Client: The target is a barstar (barnase inhibitor) domain-containing protein from Planctomycetota.

Target sequence: MLIRIDARRLTDAAGLHATLSEVLGFPAGYGKNLDALVDCLTHLDDPKAGMTKVHVLPGQVALLVIDHLTGKSAKEAAQVTALLDAVAFVNWRRLEKGQPPVLAVAYDHG

Starting nanobody, numbered sequentially along the chain: QVQLVESGGGSVQAGGSLRLSCAASGRPISTFKMAWFRQAPGKERENVAVILRSSVLTYYAESVKGRFTISRDNAKNTVYLQMNSLKPEDTAVYYCAATGLIINVVVRPSEVDYWGQGTQVTVSS

Modelled complex:
Amino acid sequence: MLIRIDARRLTDAAGLHATLSEVLGFPAGYGKNLDALVDCLTHLDDPKAGMTKVHVLPGQVALLVIDHLTGKSAKEAAQVTALLDAVAFVNWRRLEKGQPPVLAVAYDHG
Amino acid sequence: QVQLVESGGGSVQAGGSLRLSCAASGRPISTFKMAWFRQAPGKERENVAVILRSSVLTYYAESVKGRFTISRDNAKNTVYLQMNSLKPEDTAVYYCAATGLIINVVVRPSEVDYWGQGTQVTVSS
């Protein structure tokens, strides 16, 4: 599963959460904070949780590809940092419970 | 070229509280995963708390969960450890640590880029 994230939208927290909500289909009432993001991403392999419209099969990983990343904006860097921290936290919580990781991130910047 | 200097250690009776501070210089702590470790006499240095760069996501060792709170103030370039309901078992030298390694949550001593010199915490029964 390949999910594209447009870094041009990663200018603030609102942009981060809007982008991820759109590409993964978060539910109405999504809390738009890192705890809510972690909760939604933790259940990517569980369609019955109702936390996303996009799913992976058990044991599969969703590959988040960050496009148009410049590496030159502090605002961009802050949001990418938040995303990477959320990904690390999700995978760690799952592994602590004996569950497979569910996320990977790929990006390139100049 | 990051220096970490801990303060706030001391002696306290069981059930008491202490707040440790870790003042950083050289580089912004916002670029680091920050952690507190402790080392009791005769024991290995252990990771007791981590705060990720986003400042929202945290980890605590099971032995301190619910009693310790890690926080950071990026404007002051300082990390804190609030320690409540202290027990004699919490007696140790406490170390502030910084790592640029973003993979995983728990920090192992081998992954630390910069250590503080440590501050003694003694909890008497």

Consultant: Every structure and outcome here is a computed prediction, not a laboratory measurement.

Client: If the first trial changes the binder's leucine 57 to isoleucine, threonine 58 to valine and isoleucine 102 to phenylalanine, should we expect improvement?

Consultant: No, expect a steep decline. Leu57, in CDR2, originally rests against the target's Val38, Asp85 and Phe89, while binder Thr58 and Ile102 only graze the surface. The variant has no reliable predicted placement. Branching nearer the backbone at 57 may spoil the fit, but no replacement is isolated.

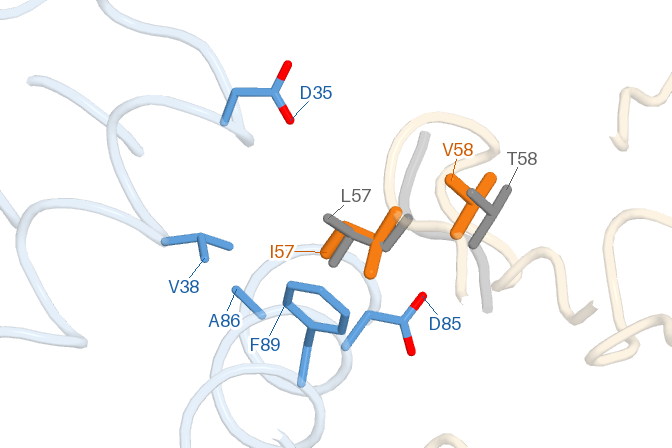
Leucine 57 to isoleucine and threonine 58 to valine near target Val38, Asp85 and Phe89, with old side chains gray, new ones orange and target residues blue. Dashes in these pictures mark polar contacts in a single prediction; the text follows the consensus of the predictions, so the two can differ.

Client: What is the expected effect of leucine 52 to phenylalanine with valine 56 to arginine?

Consultant: They are expected to diminish binding greatly, leaving no dependable bound structure. These CDR2 residues normally cover the target, Leu52 at Asp85 and Phe89, and Val56 at Leu34. A rigid ring could crowd the first spot, and a charge could suit the second poorly.

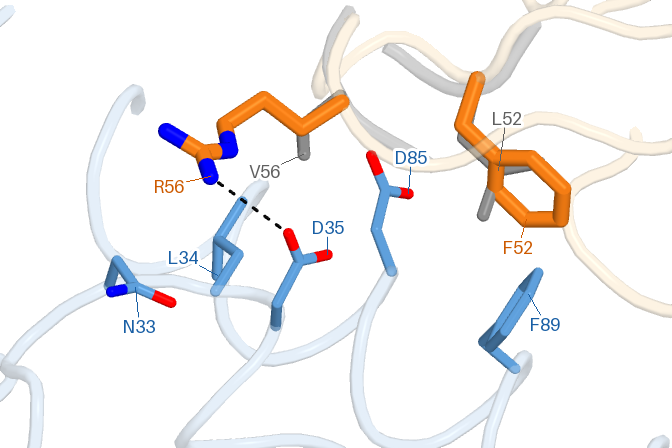
Leucine 52 to phenylalanine and valine 56 to arginine near target Leu34, Asp85 and Phe89.

Client: Are glycine 100 to serine and isoleucine 103 to leucine bad news for binding?

Consultant: Yes, the prediction is worse. Neither original CDR3 residue holds a steady contact. Ser100 makes none either, and Leu103 only brushes target Ala88, so the contacts don't explain the decline.

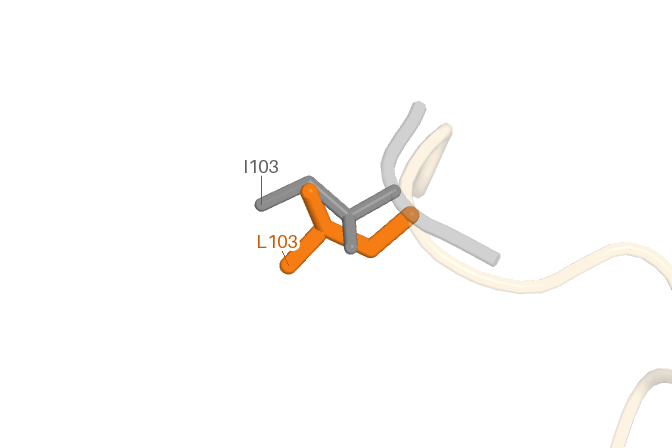
Isoleucine 103 to leucine, with no target residue close enough to draw.

Client: Compare arginine 53 to histidine plus asparagine 104 to phenylalanine with the working design. Which binds more tightly?

Consultant: The working design, still our starting sequence, is predicted to. Arg53 in CDR2 forms a salt bridge with target Asp85. His53 hydrogen-bonds there but lacks that charge pairing, and binder Ser54 loses its packing and one hydrogen bond to the same aspartate. Phe104 gives up faint contacts with target Ala88 and Trp92. The weaker hold on Asp85 is a plausible cause.

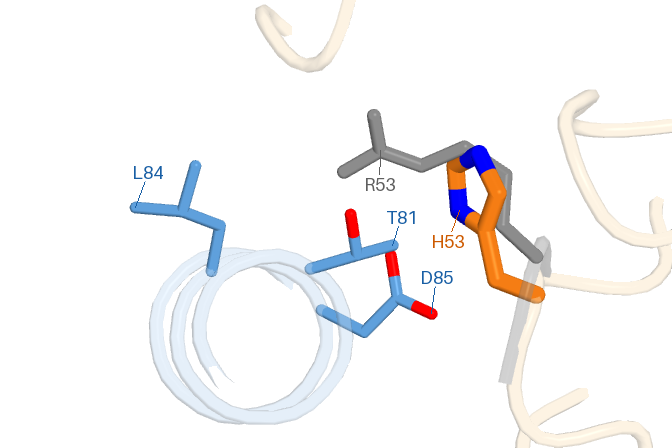
Arginine 53 to histidine beside target Thr81, Leu84 and Asp85.

Client: What's the likely effect of leucine 52 to methionine, glycine 100 to serine and isoleucine 103 to leucine?

Consultant: Likely no real change. Met52 lies against target Asp85 and Phe89, as leucine does. The other two replacements fare worse on their own, so methionine appears to compensate, perhaps because its flexible chain settles more easily.

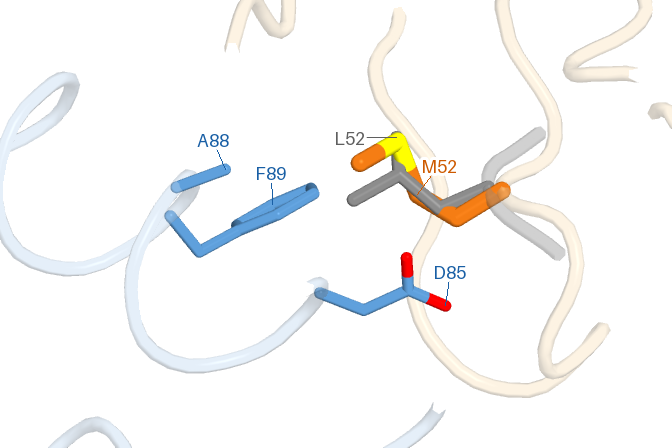
Leucine 52 to methionine beside target Asp85, Ala88 and Phe89.

Client: With arginine 53 to tyrosine and valine 106 to leucine, should the binder improve?

Consultant: No, expect a large decline, with no trustworthy docking. Tyrosine cannot reproduce arginine's salt bridge to target Asp85, and leucine adds bulk where CDR3's Val106 meets target Trp92. Either could contribute.

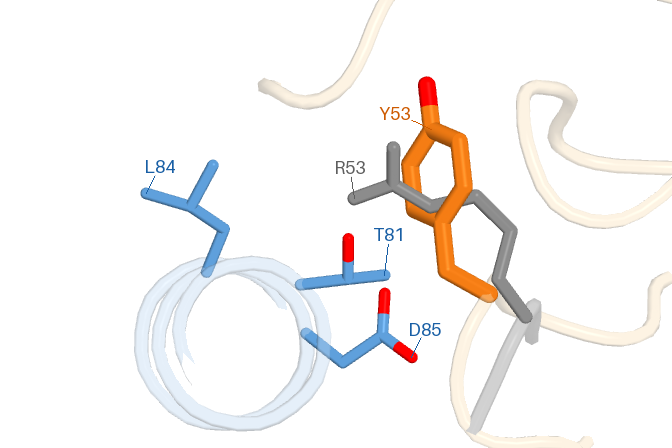
Arginine 53 to tyrosine near target Thr81 and Asp85.

Client: What should I expect from arginine 53 to glutamine with valine 105 to phenylalanine?

Consultant: Much weaker predicted binding, again without a reliable arrangement. Glutamine removes the positive charge facing target Asp85. Val105, in CDR3, nestles against target Phe89 and Trp92, where another ring may not fit.

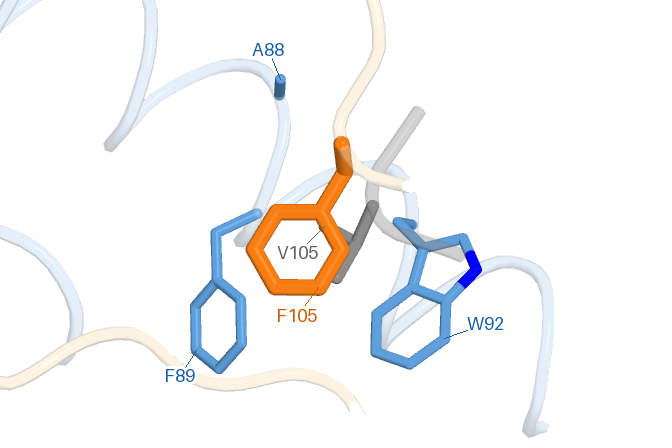
Valine 105 to phenylalanine near target Ala88, Phe89 and Trp92.

Client: Is it bad news to combine just leucine 52 to methionine and glycine 100 to serine?

Consultant: No, it's predicted good news, and this becomes the working design. Met52 keeps target Asp85 but leaves Phe89, binder Ser54 gains target Ala82, and Ser100 makes no steady contact. Comparison with the earlier combinations suggests that methionine helps and that Leu103 is a handicap in this setting.

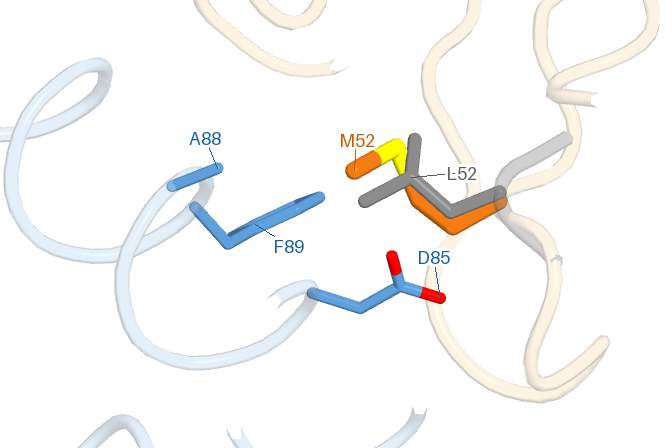
Leucine 52 to methionine near target Asp85 and Phe89.

Client: Which binds more tightly, the working design or a variant with threonine 31 to alanine and valine 106 to proline?

Consultant: Neither, as they look equivalent in the predictions. Position 31, in CDR1, has no lasting contact either way, and proline takes over valine's nonpolar contact with target Trp92. We keep the working design.

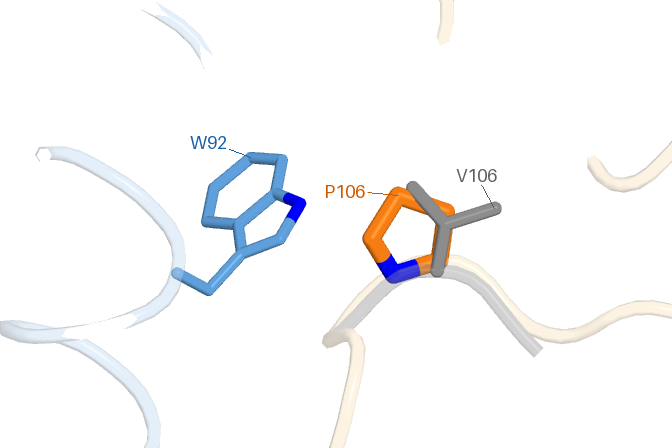
Valine 106 to proline beside target Trp92.

Client: What's the likely effect of tyrosine 59 to histidine, isoleucine 103 to leucine and valine 107 to threonine?

Consultant: Likely a large gain, and all three carry forward. In CDR2, His59 reaches target Phe89 as well as the Trp92 that tyrosine touches. In CDR3, two previously unengaged positions join in, Leu103 on target Val87 and Thr107 on Trp92. Binder Met52 also regains Phe89.

In exchange, binder Ser54 drops a hydrogen bond to Asp85, Leu57 leaves target Val38, and Val106 leaves Trp92. Broader coverage of the target's hydrophobic helical face may outweigh those losses, though no single replacement can take the credit.

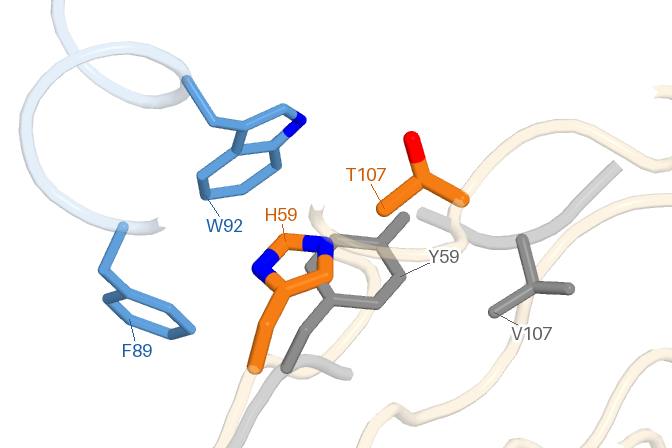
Tyrosine 59 to histidine and valine 107 to threonine beside target Phe89 and Trp92.

Client: If we introduce lysine 33 to methionine and histidine 59 to tyrosine, should we expect improvement?

Consultant: No, expect a decline. Tyr59 keeps both aromatic partners, but Met33 in CDR1 loses lysine's glancing contacts with target Asp85 and Ala88. Binder Arg53 packs less against Asp85, although Ser54 and Leu57 recover their lost contacts. Removing a positive charge near the aspartate may matter, as may the larger ring at 59.

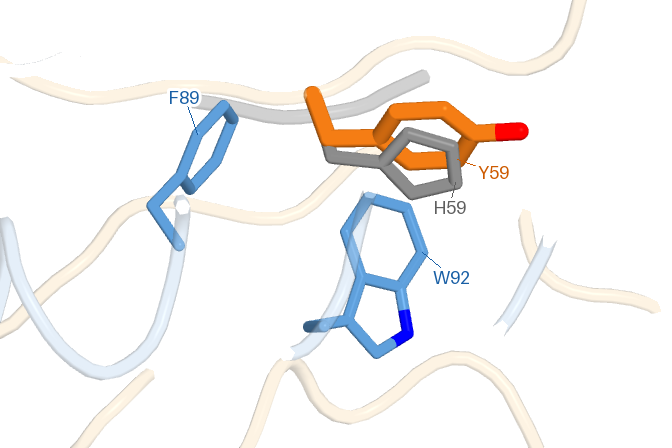
Histidine 59 to tyrosine beside target Phe89 and Trp92.

Client: What is the expected effect of leucine 103 to phenylalanine with asparagine 104 to serine?

Consultant: No appreciable effect is expected, so neither is kept. Phe103 covers target Ala88 as well as Val87, while position 104 still just skims Ala88. Binder Val105 also gains Ala88, and Thr107 hydrogen-bonds to target Trp92. Extra contacts need not improve a prediction.

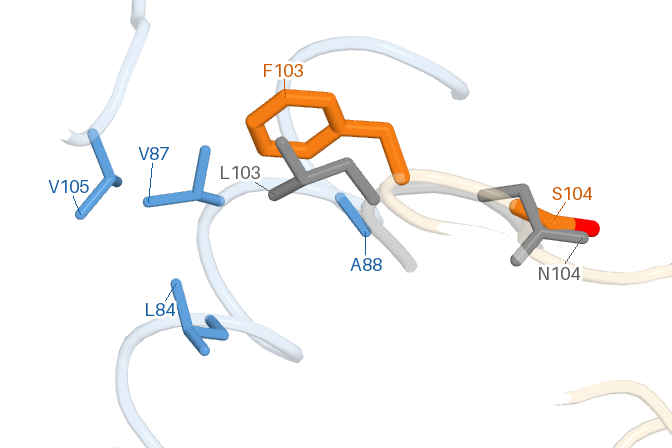
Leucine 103 to phenylalanine and asparagine 104 to serine near target Leu84, Val87 and Ala88.

Client: Are valine 105 to threonine and threonine 107 to phenylalanine bad news?

Consultant: Yes, very bad news for predicted binding. Both positions still touch target Trp92, but 105 loses Phe89. Threonine is about valine's size, yet brings a hydroxyl to an oily patch, while Phe107 puts a bulky ring in place of a small polar group. Either mismatch could be responsible.

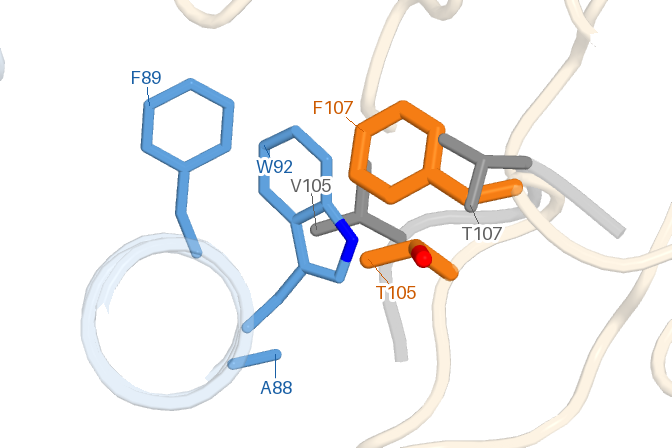
Valine 105 to threonine and threonine 107 to phenylalanine near target Phe89 and Trp92.

Client: How does leucine 57 to isoleucine plus leucine 103 to isoleucine compare with the working design?

Consultant: The working design is predicted to bind far more tightly. Ile57 retains target Leu34, Asp85 and Phe89 and even adds Ala86. However, Ile103 loses target Val87, merely grazing Ala88, and binder Met52 loses Phe89. These side chains are isomers, so shape seems to matter beyond hydrophobicity.

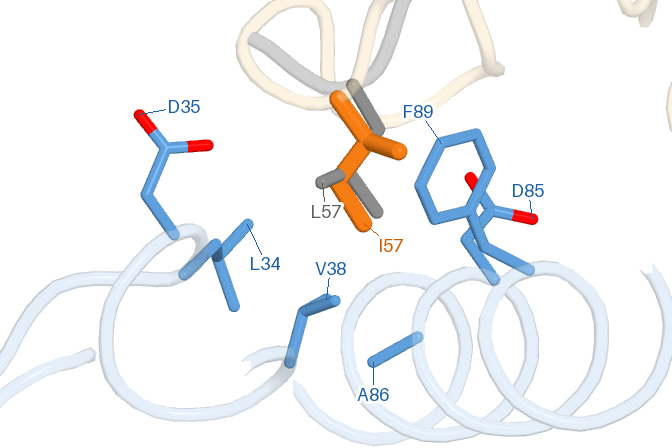
Leucine 57 to isoleucine among target Leu34, Asp85, Ala86 and Phe89.

Client: What's the likely effect of histidine 59 to tyrosine, valine 106 to proline and threonine 107 to isoleucine?

Consultant: Likely a large loss. Tyr59 misses target Phe89 and Ile107 comes away from Trp92, although Pro106 picks up that tryptophan. Binder Arg53 packs less against Asp85, while Ser54 regains a hydrogen bond. This hints that histidine and threonine suit the aromatic patch better than their larger substitutes.

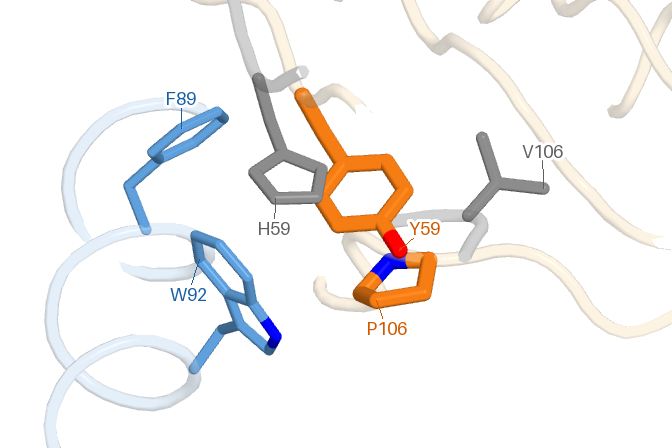
Histidine 59 to tyrosine and valine 106 to proline near target Phe89 and Trp92.

Client: Should arginine 53 to tryptophan, valine 56 to leucine and leucine 57 to valine improve the binder?

Consultant: No, expect a sharp decline. Trp53 keeps the backbone hydrogen bond to target Asp85 but cannot form the salt bridge. Leu56 hardly reaches target Leu34, and the shorter Val57 retains only Phe89. Binder Val105 gains target Ala88, apparently too little to offset a loosened CDR2.

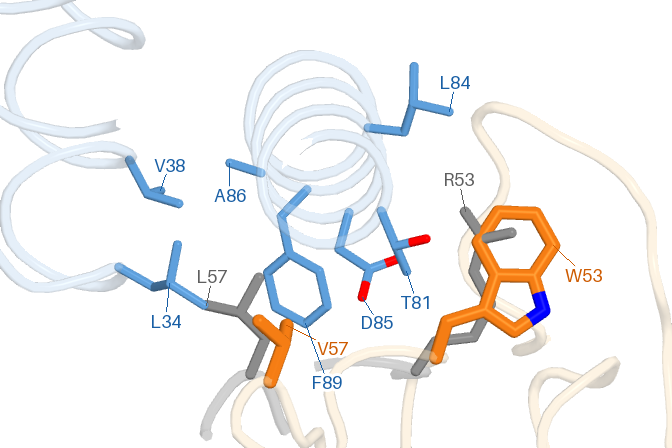
Arginine 53 to tryptophan and leucine 57 to valine near target Leu34, Thr81, Asp85 and Phe89.

Client: What should I expect from arginine 53 to asparagine with leucine 57 to valine?

Consultant: They are expected to diminish binding greatly. Asn53 keeps only the backbone hydrogen bond to target Asp85, losing the salt bridge and Thr81. Val57 falls short of target Leu34, and binder Met52 loses Phe89. Added hydrogen bonds from binder Ser54 and Thr107 don't seem to make up for the lost charge and reach.

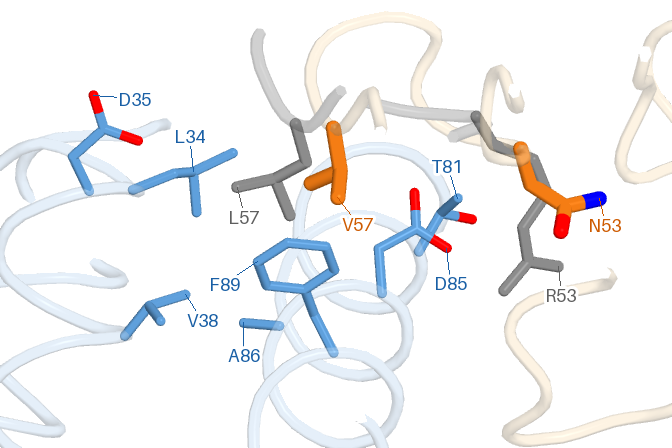
Arginine 53 to asparagine and leucine 57 to valine near target Leu34, Thr81 and Asp85.

Client: Are leucine 101 to arginine and valine 106 to proline bad news for binding?

Consultant: No, they're predicted good news, and both are kept. Neither CDR3 position holds the target steadily, before or after. Elsewhere, binder Val105 gains target Ala88 and binder Arg108 forms a salt bridge with target Glu96. The effect may be indirect, perhaps through the loop's shape, which proline can constrain.

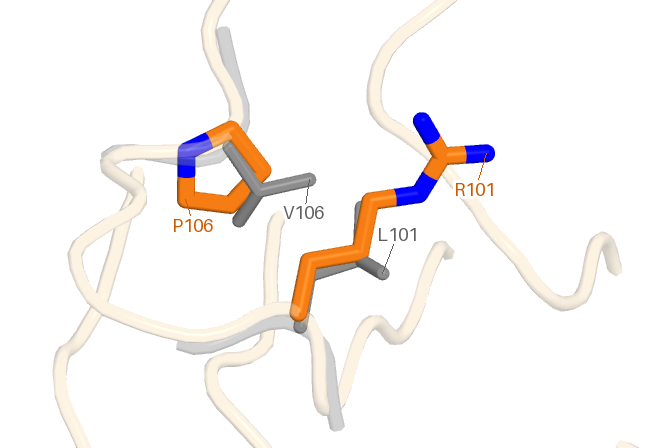
Leucine 101 to arginine and valine 106 to proline, with no target residue close enough to draw.

Client: Which design is best overall?

Consultant: That last one, which is predicted to bind far better than the start, with a confidently modelled interface. It carries Met52, His59, Ser100, Arg101, Leu103, Pro106 and Thr107.

Final sequence: QVQLVESGGGSVQAGGSLRLSCAASGRPISTFKMAWFRQAPGKERENVAVIMRSSVLTHYAESVKGRFTISRDNAKNTVYLQMNSLKPEDTAVYYCAATSRILNVPTRPSEVDYWGQGTQVTVSS

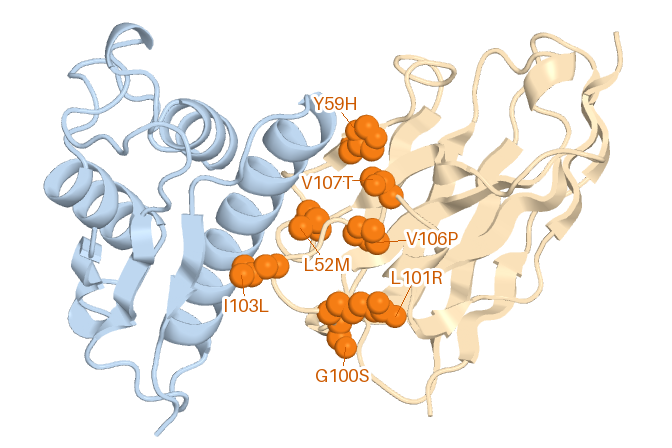
The final complex, with the target pale blue, the binder pale orange and side chains that differ from the start as orange spheres.

Client: What does this target want from a binder?

Consultant: The predictions favor a hydrophobic fit to its helices, supported by two salt bridges. In CDR2, they favor Arg53 paired with target Asp85, a backbone hydrogen bond from Ser54, flexible Met52 over Asp85 and Phe89, and Val56 and Leu57 against target Leu34. Around target Trp92, they favor compact side chains: His59, nonpolar Val105 and hydrogen-bonding Thr107. Binder Leu103 covers target Leu84 and Val87, where phenylalanine also seems tolerated, and Arg108 pairs with target Glu96.

They disfavor losing the charge at 53, branching near the backbone at 57, bulk at 107, a ring at 52, and either a ring or a hydroxyl at 105. Those replacements all come with others, so each warning is an inference.